Mutating a nanobody against the ParE toxin

The target is ParE, the toxin of an archaeal type II toxin-antitoxin system: MINKEFIVQLSPELFKSKIEIEAELQNGNKTNEKLYSLILKAIQFLKEKRTGAPISKKLPIYEYYEKKYEITNLFMMDLTRGSRGFYTIVSGGELKVLQIILEVEETHKGYERKGKYN

The starting binder is a 123-residue nanobody: QVQLVETGGGLVQPGGSLRLSCTASGFNFLFSGMNWVRQAPGKGLEWLSRIGALGAKTKYADSVKGRFTISRDNAKNTLYLQMNSLQPDDTAVYFCARDEKPGSEVDFDSFSWGQGTQVTVSS

Modelled complex:
């Protein structure tokens, strides 16, 4: 990577979740506080210019995101104990690189629907 | 409100080139698939090309493969079609069209459409 502007973005679904959770927290509803914290950690991970582990195109999780978001690369970041974030990197135009956080997940509770794919 | 505005059409000689542009507003351009479709005089719609959400994947109809190149500038919310080696049977109204996710088949009824731009290839 040389002399490019890196921009962190969220998928539409993740961004909507972040906004909804922020409104909940403002009203004293802390139900999704842990998910919110994971979203913030994922953003910080990329802002610190850390690199996630590449995910093989042969794995079901890759195929899932490829179908959903039309990605051509996929990376996983370790966030906290058992929690993961998934992101893709694409061109943002002249000298811009978009790092797009697709989803974050906790390996426990209701968010395990997306699960880990091996 | 979805708005797609095509520009760059015009009159061109056989063998010539044109670049069409489509500016987009009113939706999440980055996460939408974008298409070029044309309609020749007295004929139905012909799908030409698609560039996927995020801009990494492209697909072309056999009739234009190798001559036309689809691209997008996600920062400017703009879709492009570079057309080379134009021939009289490329004469048509060219439409920019949006879909939100990939499908196995083109479904024109699900697209959001621009108003089109005329391309005329004539000596």
């Amino acid at each position: 990577m040389i002399n490019k502007e890196f921009i962190v973005q969220l998928s539409p679904e993740l961004f909507k979740s972040k906004i909804e959770i922020e409104a909940e927290l403002q009203n004293g509803n802390k139900t999704n506080e842990k998910l919110y914290s994971l979203i913030l950690k994922a953003i910080q991970f990329l802002k610190e210019k850390r690199t996630g582990a590449p995910i093989s195109k042969k794995l079901p999780i890759y195929e899932y995101y490829e179908k959903k978001y039309e990605i051509t690369n996929l990376f996983m970041m370790d966030l906290t104990r058992g929690s993961r974030g998934f992101y893709t990197i694409v061109s943002g135009g002249e000298l811009k690189v978009l790092q797009i956080i697709l989803e974050v997940e906790e390996t426990h509770k209701g968010y395990e629907r997306k699960g880990k794919y091996n | 409100q979805v708005q797609l505005v095509e520009t760059g059409g015009g009159l061109v000689q056989p063998g010539g080139s044109l670049r069409l542009s489509c500016t987009a507003s009113g939706f999440n351009f980055l996460f939408s698939g974008m298409n070029w479709v044309r309609q020749a005089p007295g004929k139905g719609l012909e799908w030409l090309s698609r560039i996927g959400a995020l801009g990494a994947k492209t697909k072309y109809a056999d009739s234009v493969k190798g001559r036309f190149t689809i691209s997008r500038d996600n920062a400017k919310n703009t879709l492009y079609l570079q057309m080379n080696s134009l021939q009289p049977d490329d004469t048509a109204v060219y439409f920019c069209a949006r879909d939100e996710k990939p499908g196995s088949e083109v479904d024109f009824d699900s697209f959001s459409w621009g108003q089109g731009t005329q391309v005329t290839v004539s000596s």

The site on ParE includes a largely nonpolar patch around P12, Y69, V90 and I100, beside the charged K67, K68 and E70. The nanobody approaches with its three binding loops, CDR1, CDR2 and CDR3. Numbering is sequential along each chain, not by an antibody scheme.

All structures and binding effects here are computed; none is measured. Each step mutates the current lead, the best binder so far.

Step 1. In CDR2, G55 has no stable contact, while K57 rests against target T72 and forms a salt bridge with E66. Is G55→S with K57→R something I'd regret ordering?

Result: Not really; predicted binding is about unchanged, and the starting design remains the current lead. S55 only grazes target E70, and R57 grazes T72 without bridging to E66. That bridge therefore seems dispensable.

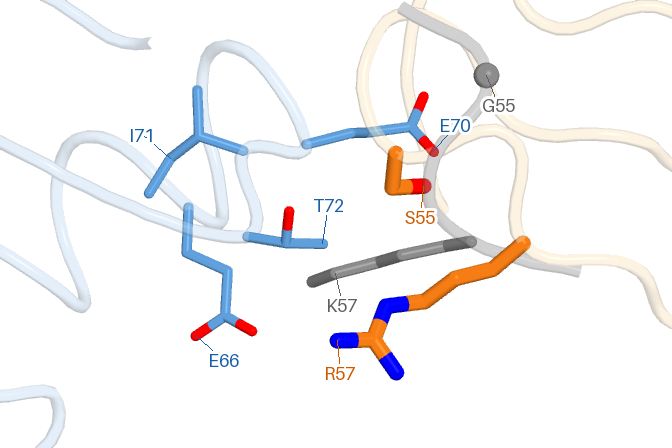
G55→S and K57→R near target E66, E70 and T72, with old side chains gray, new ones orange and target residues blue. Only one of the repeated predictions is pictured each time, with dashes for its possible hydrogen bonds; the text goes by what most predictions agree on, which may be fewer bonds.

Step 2. L30 in CDR1 lies against target L98 and I100, and G52 in CDR2 just reaches E70. Do L30→F and G52→L render the binder less effective?

Result: Yes, far less effective in the prediction. No reliable binding arrangement emerges. Both side chains grow, so crowding is plausible, but neither can be singled out.

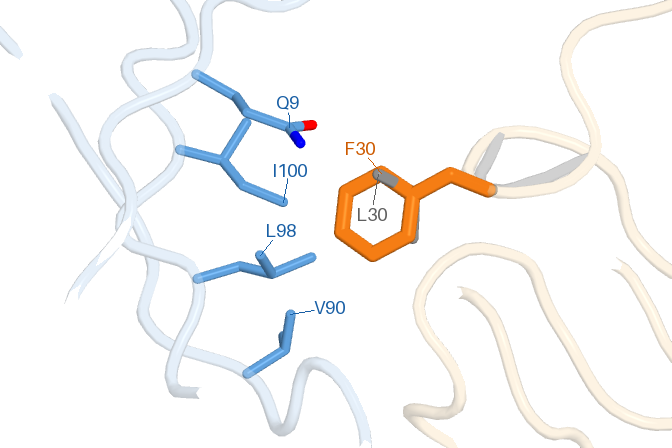
L30→F near target Q9, V90, L98 and I100.

Step 3. L54 in CDR2 contacts target I71 and V90, and P102 in CDR3 contacts E70. Should I expect L54→R and P102→A to leave binding intact, or change it?

Result: Expect a large change for the worse. The binder cannot be placed with confidence. A charge among nonpolar side chains may be costly, though losing the proline could also matter.

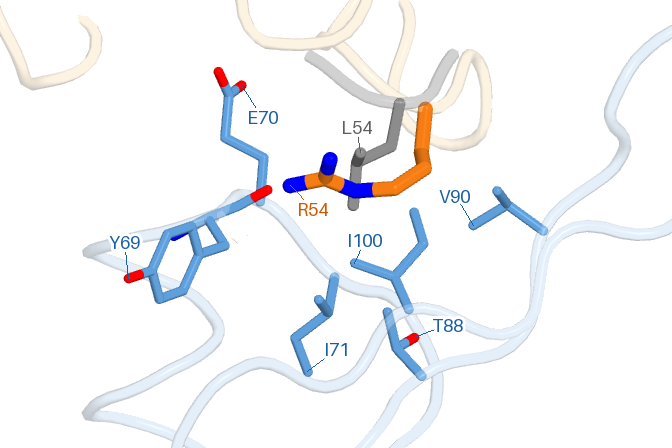
L54→R near target Y69, I71, V90 and I100.

Step 4. Neither G55 nor S104, in CDR3, holds a lasting contact. Would I regret ordering G55→N with S104→P?

Result: No, predicted binding improves, and this becomes the current lead. N55 settles against target E70, and their backbones share a hydrogen bond, while binder K57 loses its bridge. P104 makes no stable contact but might stiffen its loop, so the credit stays with the pair.

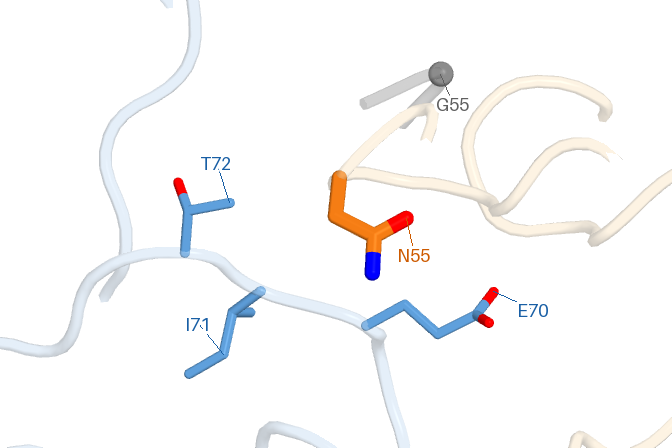
G55→N near target E70, I71 and T72.

Step 5. F31 in CDR1 nestles among target S11, P12, Y69 and I100, while P102 meets E70. Do F31→I and P102→K make the binder less effective?

Result: Yes, predicted binding is far weaker, with no dependable structure. Isoleucine may fail to cover the surface that the flat ring spans, although the lysine could be responsible too.

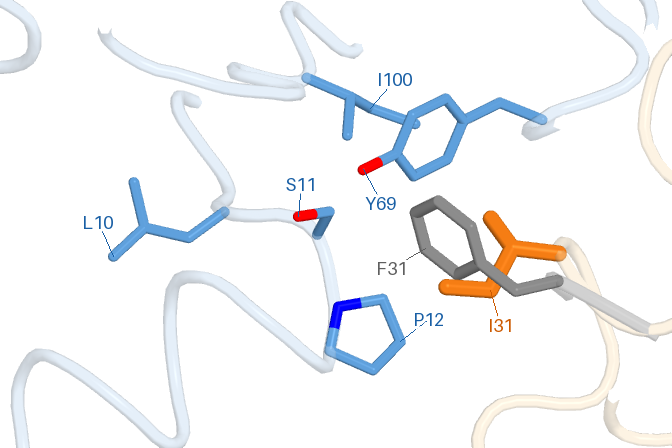
F31→I near target S11, P12, Y69 and I100.

Step 6. F31 occupies that same patch, L54 now touches target I71 and I100, and N55 bonds to E70. Should I expect F31→V, L54→M and N55→L to preserve binding, or change it?

Result: Expect it to become much worse. The modelled complex is too uncertain to show why. An aromatic ring and a polar amide disappear together, and either loss could hurt, as could the methionine.

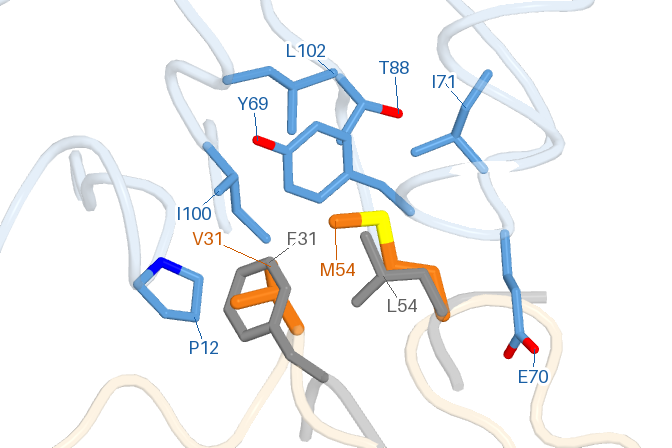
F31→V and L54→M near target P12, Y69, I71 and I100.

Step 7. N28 in CDR1 touches target P12, R50 in CDR2 forms a salt bridge with E70, and P102 leans on that same glutamate. Are N28→F, R50→L and P102→K mutations I'd regret ordering?

Result: Probably; predicted binding gets worse. F28 contacts target P12 and F15, L50 has no steady partner, and K102 takes over the bridge to E70. The lysine may only partly replace the arginine.

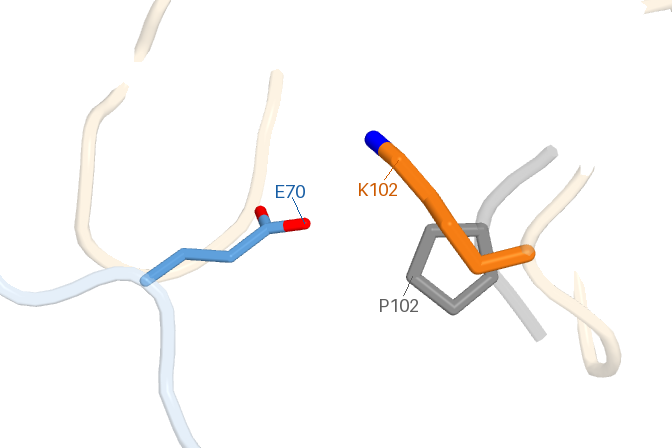
P102→K near target E70.

Step 8. G52 brushes target E70, and P102 rests on it. Do G52→S and P102→K render the binder less effective?

Result: Yes, far less, as computed. S52 still only brushes target E70, while K102 lies against it and hydrogen-bonds to the backbone of K68. These contacts don't explain the loss, though a positive charge near target K67 and K68 may be unfavorable.

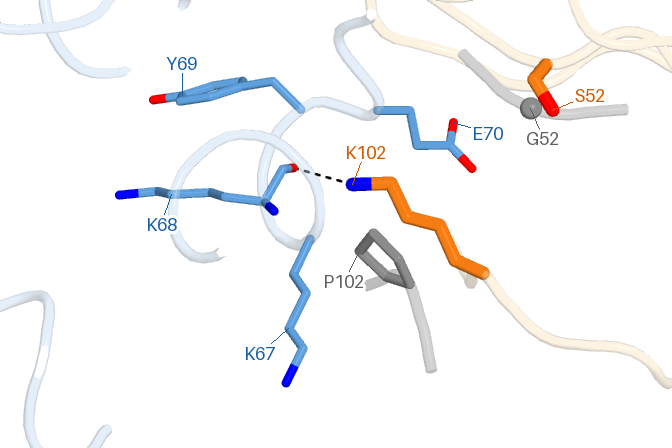
G52→S and P102→K near target K67, K68, Y69 and E70.

Step 9. G52, again, makes only glancing contact with target E70. Should I expect G52→S alone to leave binding intact, or change it?

Result: Expect a change for the worse. S52 presses on target E70 and binder N55 gains contacts, so added contact is no guarantee of benefit. Perhaps this version of the loop prefers glycine's flexibility. The steeper drop in step 8 suggests that P102→K does harm of its own.

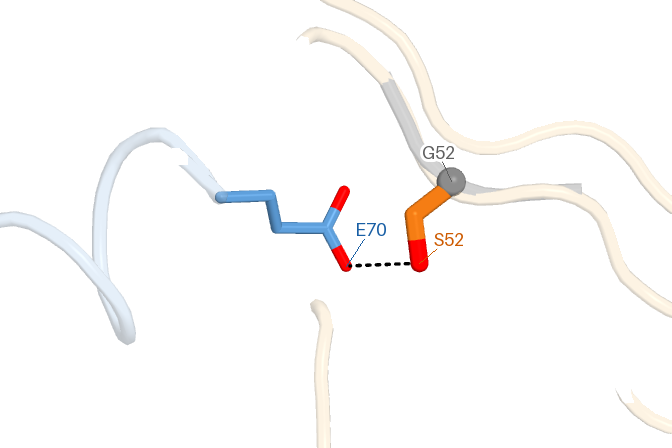
G52→S near target E70.

Step 10. G52 skims target E70, its neighbor A53 touches E70 and makes a backbone hydrogen bond to it, and F108 in CDR3 has no stable contact. Would I regret ordering G52→S, A53→L and F108→M?

Result: No, predicted binding improves, and all three enter the current lead. L53 lies across target Y69 and E70, S52 skims E70, and M108 has no steady partner. Binder N55 trades its earlier contacts for a side-chain hydrogen bond to the E70 backbone and packing against T72. Since serine alone hurts, leucine against the aromatic ring is a likely source of the gain, though this step doesn't isolate it.

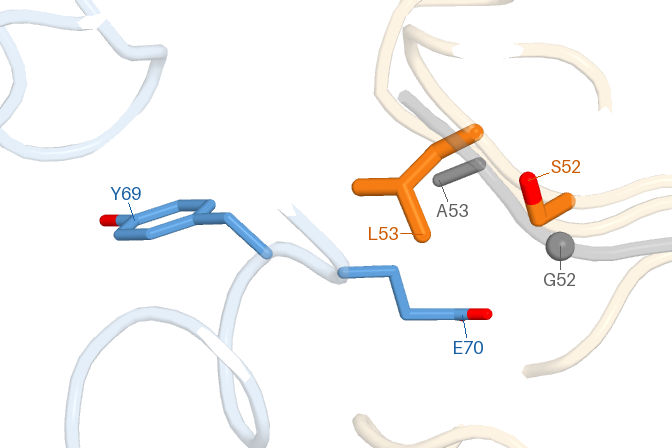
A53→L and G52→S near target Y69 and E70.

Step 11. L53 sits against target Y69 and E70. Does L53→Y render the binder less effective?

Result: Yes, far less effective by prediction, and no convincing complex forms. The space that accepts leucine is probably too tight for a long, rigid ring.

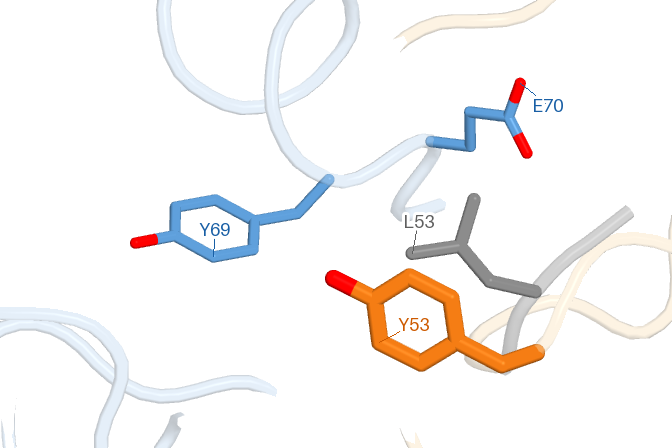
L53→Y near target Y69 and E70.

Step 12. S52 lightly touches target E70, and G103 in CDR3 passes close to K67, K68 and E70. Should I expect S52→K and G103→I to preserve binding, or change it?

Result: Expect a large change for the worse. The binder's placement becomes uncertain. Both mutations put bulk where small residues lie near the target, so either may clash.

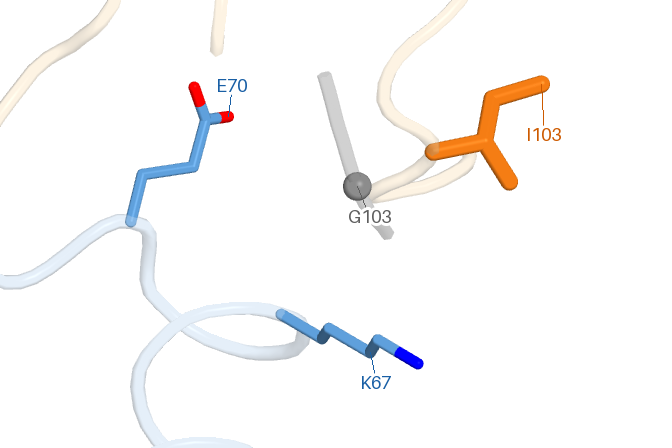
G103→I near target K67 and E70.

Step 13. In the current lead, P102 only grazes target K67 and K68. Is P102→Y something I'd regret ordering?

Result: No, it improves predicted binding and joins the current lead. Y102 contacts target E13, K68 and Y69 and hydrogen-bonds to E13. Tyrosine seems suited to this mixed surface, offering a ring for packing and a hydroxyl for the carboxylate, without lysine's charge.

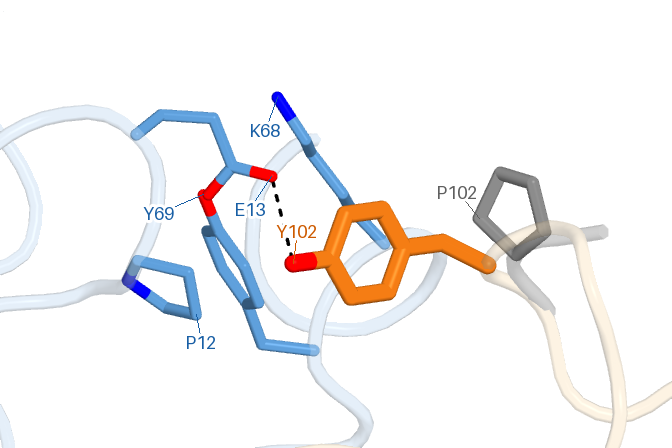
P102→Y near target P12, E13, K68 and Y69.

Step 14. L54 loosely borders target Y69, I71, T88, V90 and I100, while Y102 engages E13, K68 and Y69. Do L54→E and Y102→K make the binder less effective?

Result: Yes, computed binding is far poorer, with no trustworthy arrangement to inspect. Likely costs are the lost tyrosine contacts and a charge beside nonpolar residues, in unknown proportions.

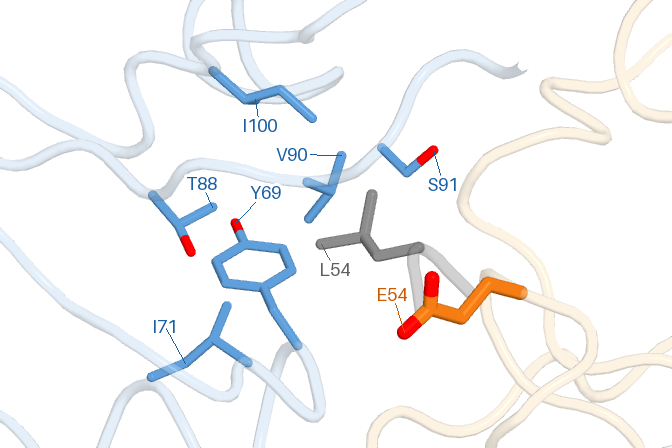
L54→E near target Y69, I71, V90 and I100.

Step 15. N55 hydrogen-bonds to the backbone of target E70 and rests on T72. Should I expect N55→S to leave binding intact, or change it?

Result: Expect it to worsen greatly. S55 holds no lasting contact, and the return of binder K57's bridge to target E66 does not compensate. Serine is polar but probably too short to do the amide's job.

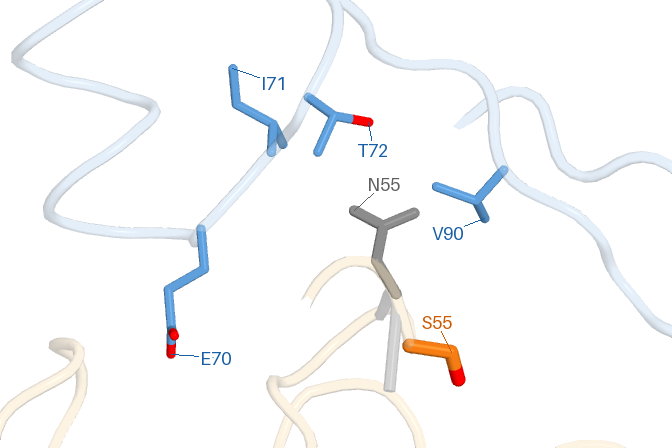
N55→S near target E70, I71 and T72.

Step 16. R50 pairs its positive charge with target E70. Would I regret ordering R50→V?

Result: Probably; predicted binding gets far worse, and the binder finds no well-defined position. The salt bridge appears central. The milder loss in step 7 fits this reading, since K102 supplies a substitute there.

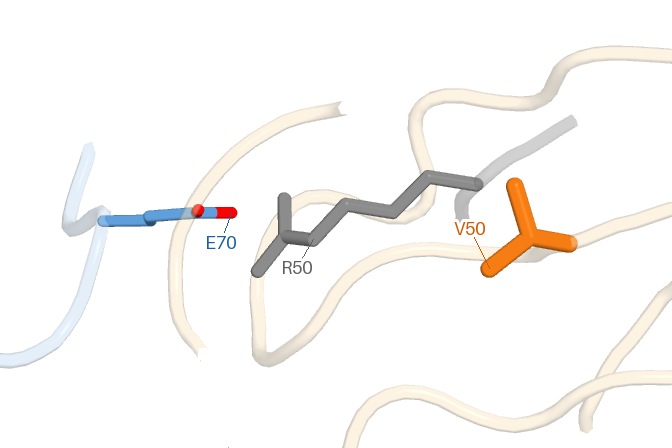
R50→V near target E70.

Step 17. L53 covers target Y69 and E70. Does the reversion L53→A render the binder less effective?

Result: Yes, far less, as modelled. A53 regains its backbone hydrogen bond to target E70, and S52 bonds to E70 too, but position 53 no longer packs against Y69, and binder Y102 loses its bond to E13. This single mutation supports leucine's role in step 10: its packing seems worth more than the new polar contacts.

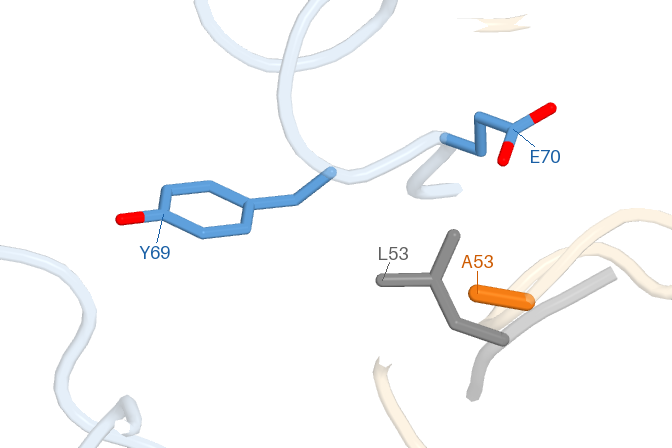
L53→A near target Y69 and E70.

Step 18. N55 engages target E70 and T72, and G103 skirts K67, K68 and E70. Should I expect N55→G and G103→Y to preserve binding, or change it?

Result: Expect a large change for the worse. G55 has no stable contact, Y103 merely brushes target K68, and binder Y102 lets go of E13. Losing the amide could suffice, judging by step 15, but the new ring may also displace CDR3.

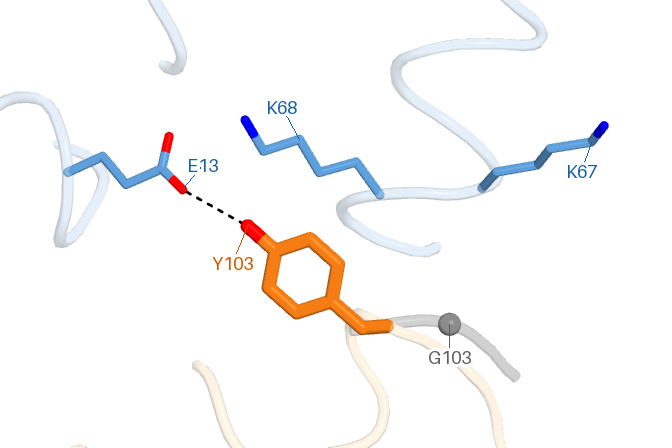
G103→Y near target E13, K67 and K68.

The best design comes from step 13. It carries G52→S, A53→L, G55→N, P102→Y, S104→P and F108→M, and is predicted to bind far better than the start, with a confidently modelled interface.

Its sequence is: QVQLVETGGGLVQPGGSLRLSCTASGFNFLFSGMNWVRQAPGKGLEWLSRISLLNAKTKYADSVKGRFTISRDNAKNTLYLQMNSLQPDDTAVYFCARDEKYGPEVDMDSFSWGQGTQVTVSS

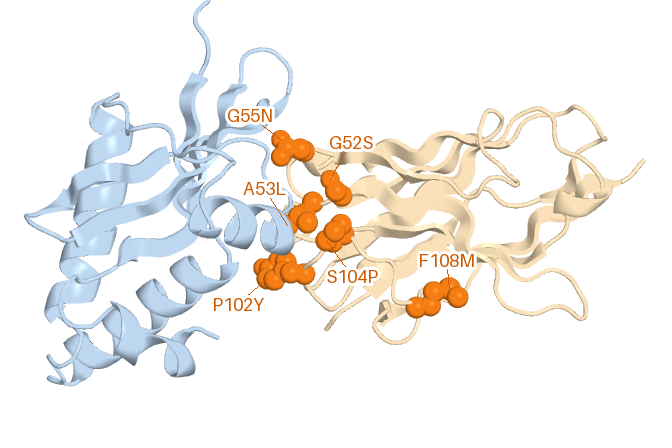
The whole final complex, with the target pale blue, the binder pale orange and side chains that differ from the start as orange spheres.

So what does ParE want from a binder? The predictions favor surrounding target E70, with an arginine at binder position 50 for its charge, an asparagine at 55 for its backbone, and a medium-sized nonpolar leucine at 53 spanning it and Y69. They also favor a tyrosine at 102 that reaches target E13. Binder F31 covers the patch at target P12, Y69 and I100, with N28 alongside, though neither is tested alone.

The predictions disfavor removing the arginine, shortening the asparagine, or putting alanine or tyrosine in place of L53. Less certainly, because the mutations come in combinations, they discourage charge at binder position 54, lysine at 102, smaller side chains at 31, and bulk at 52 or 103.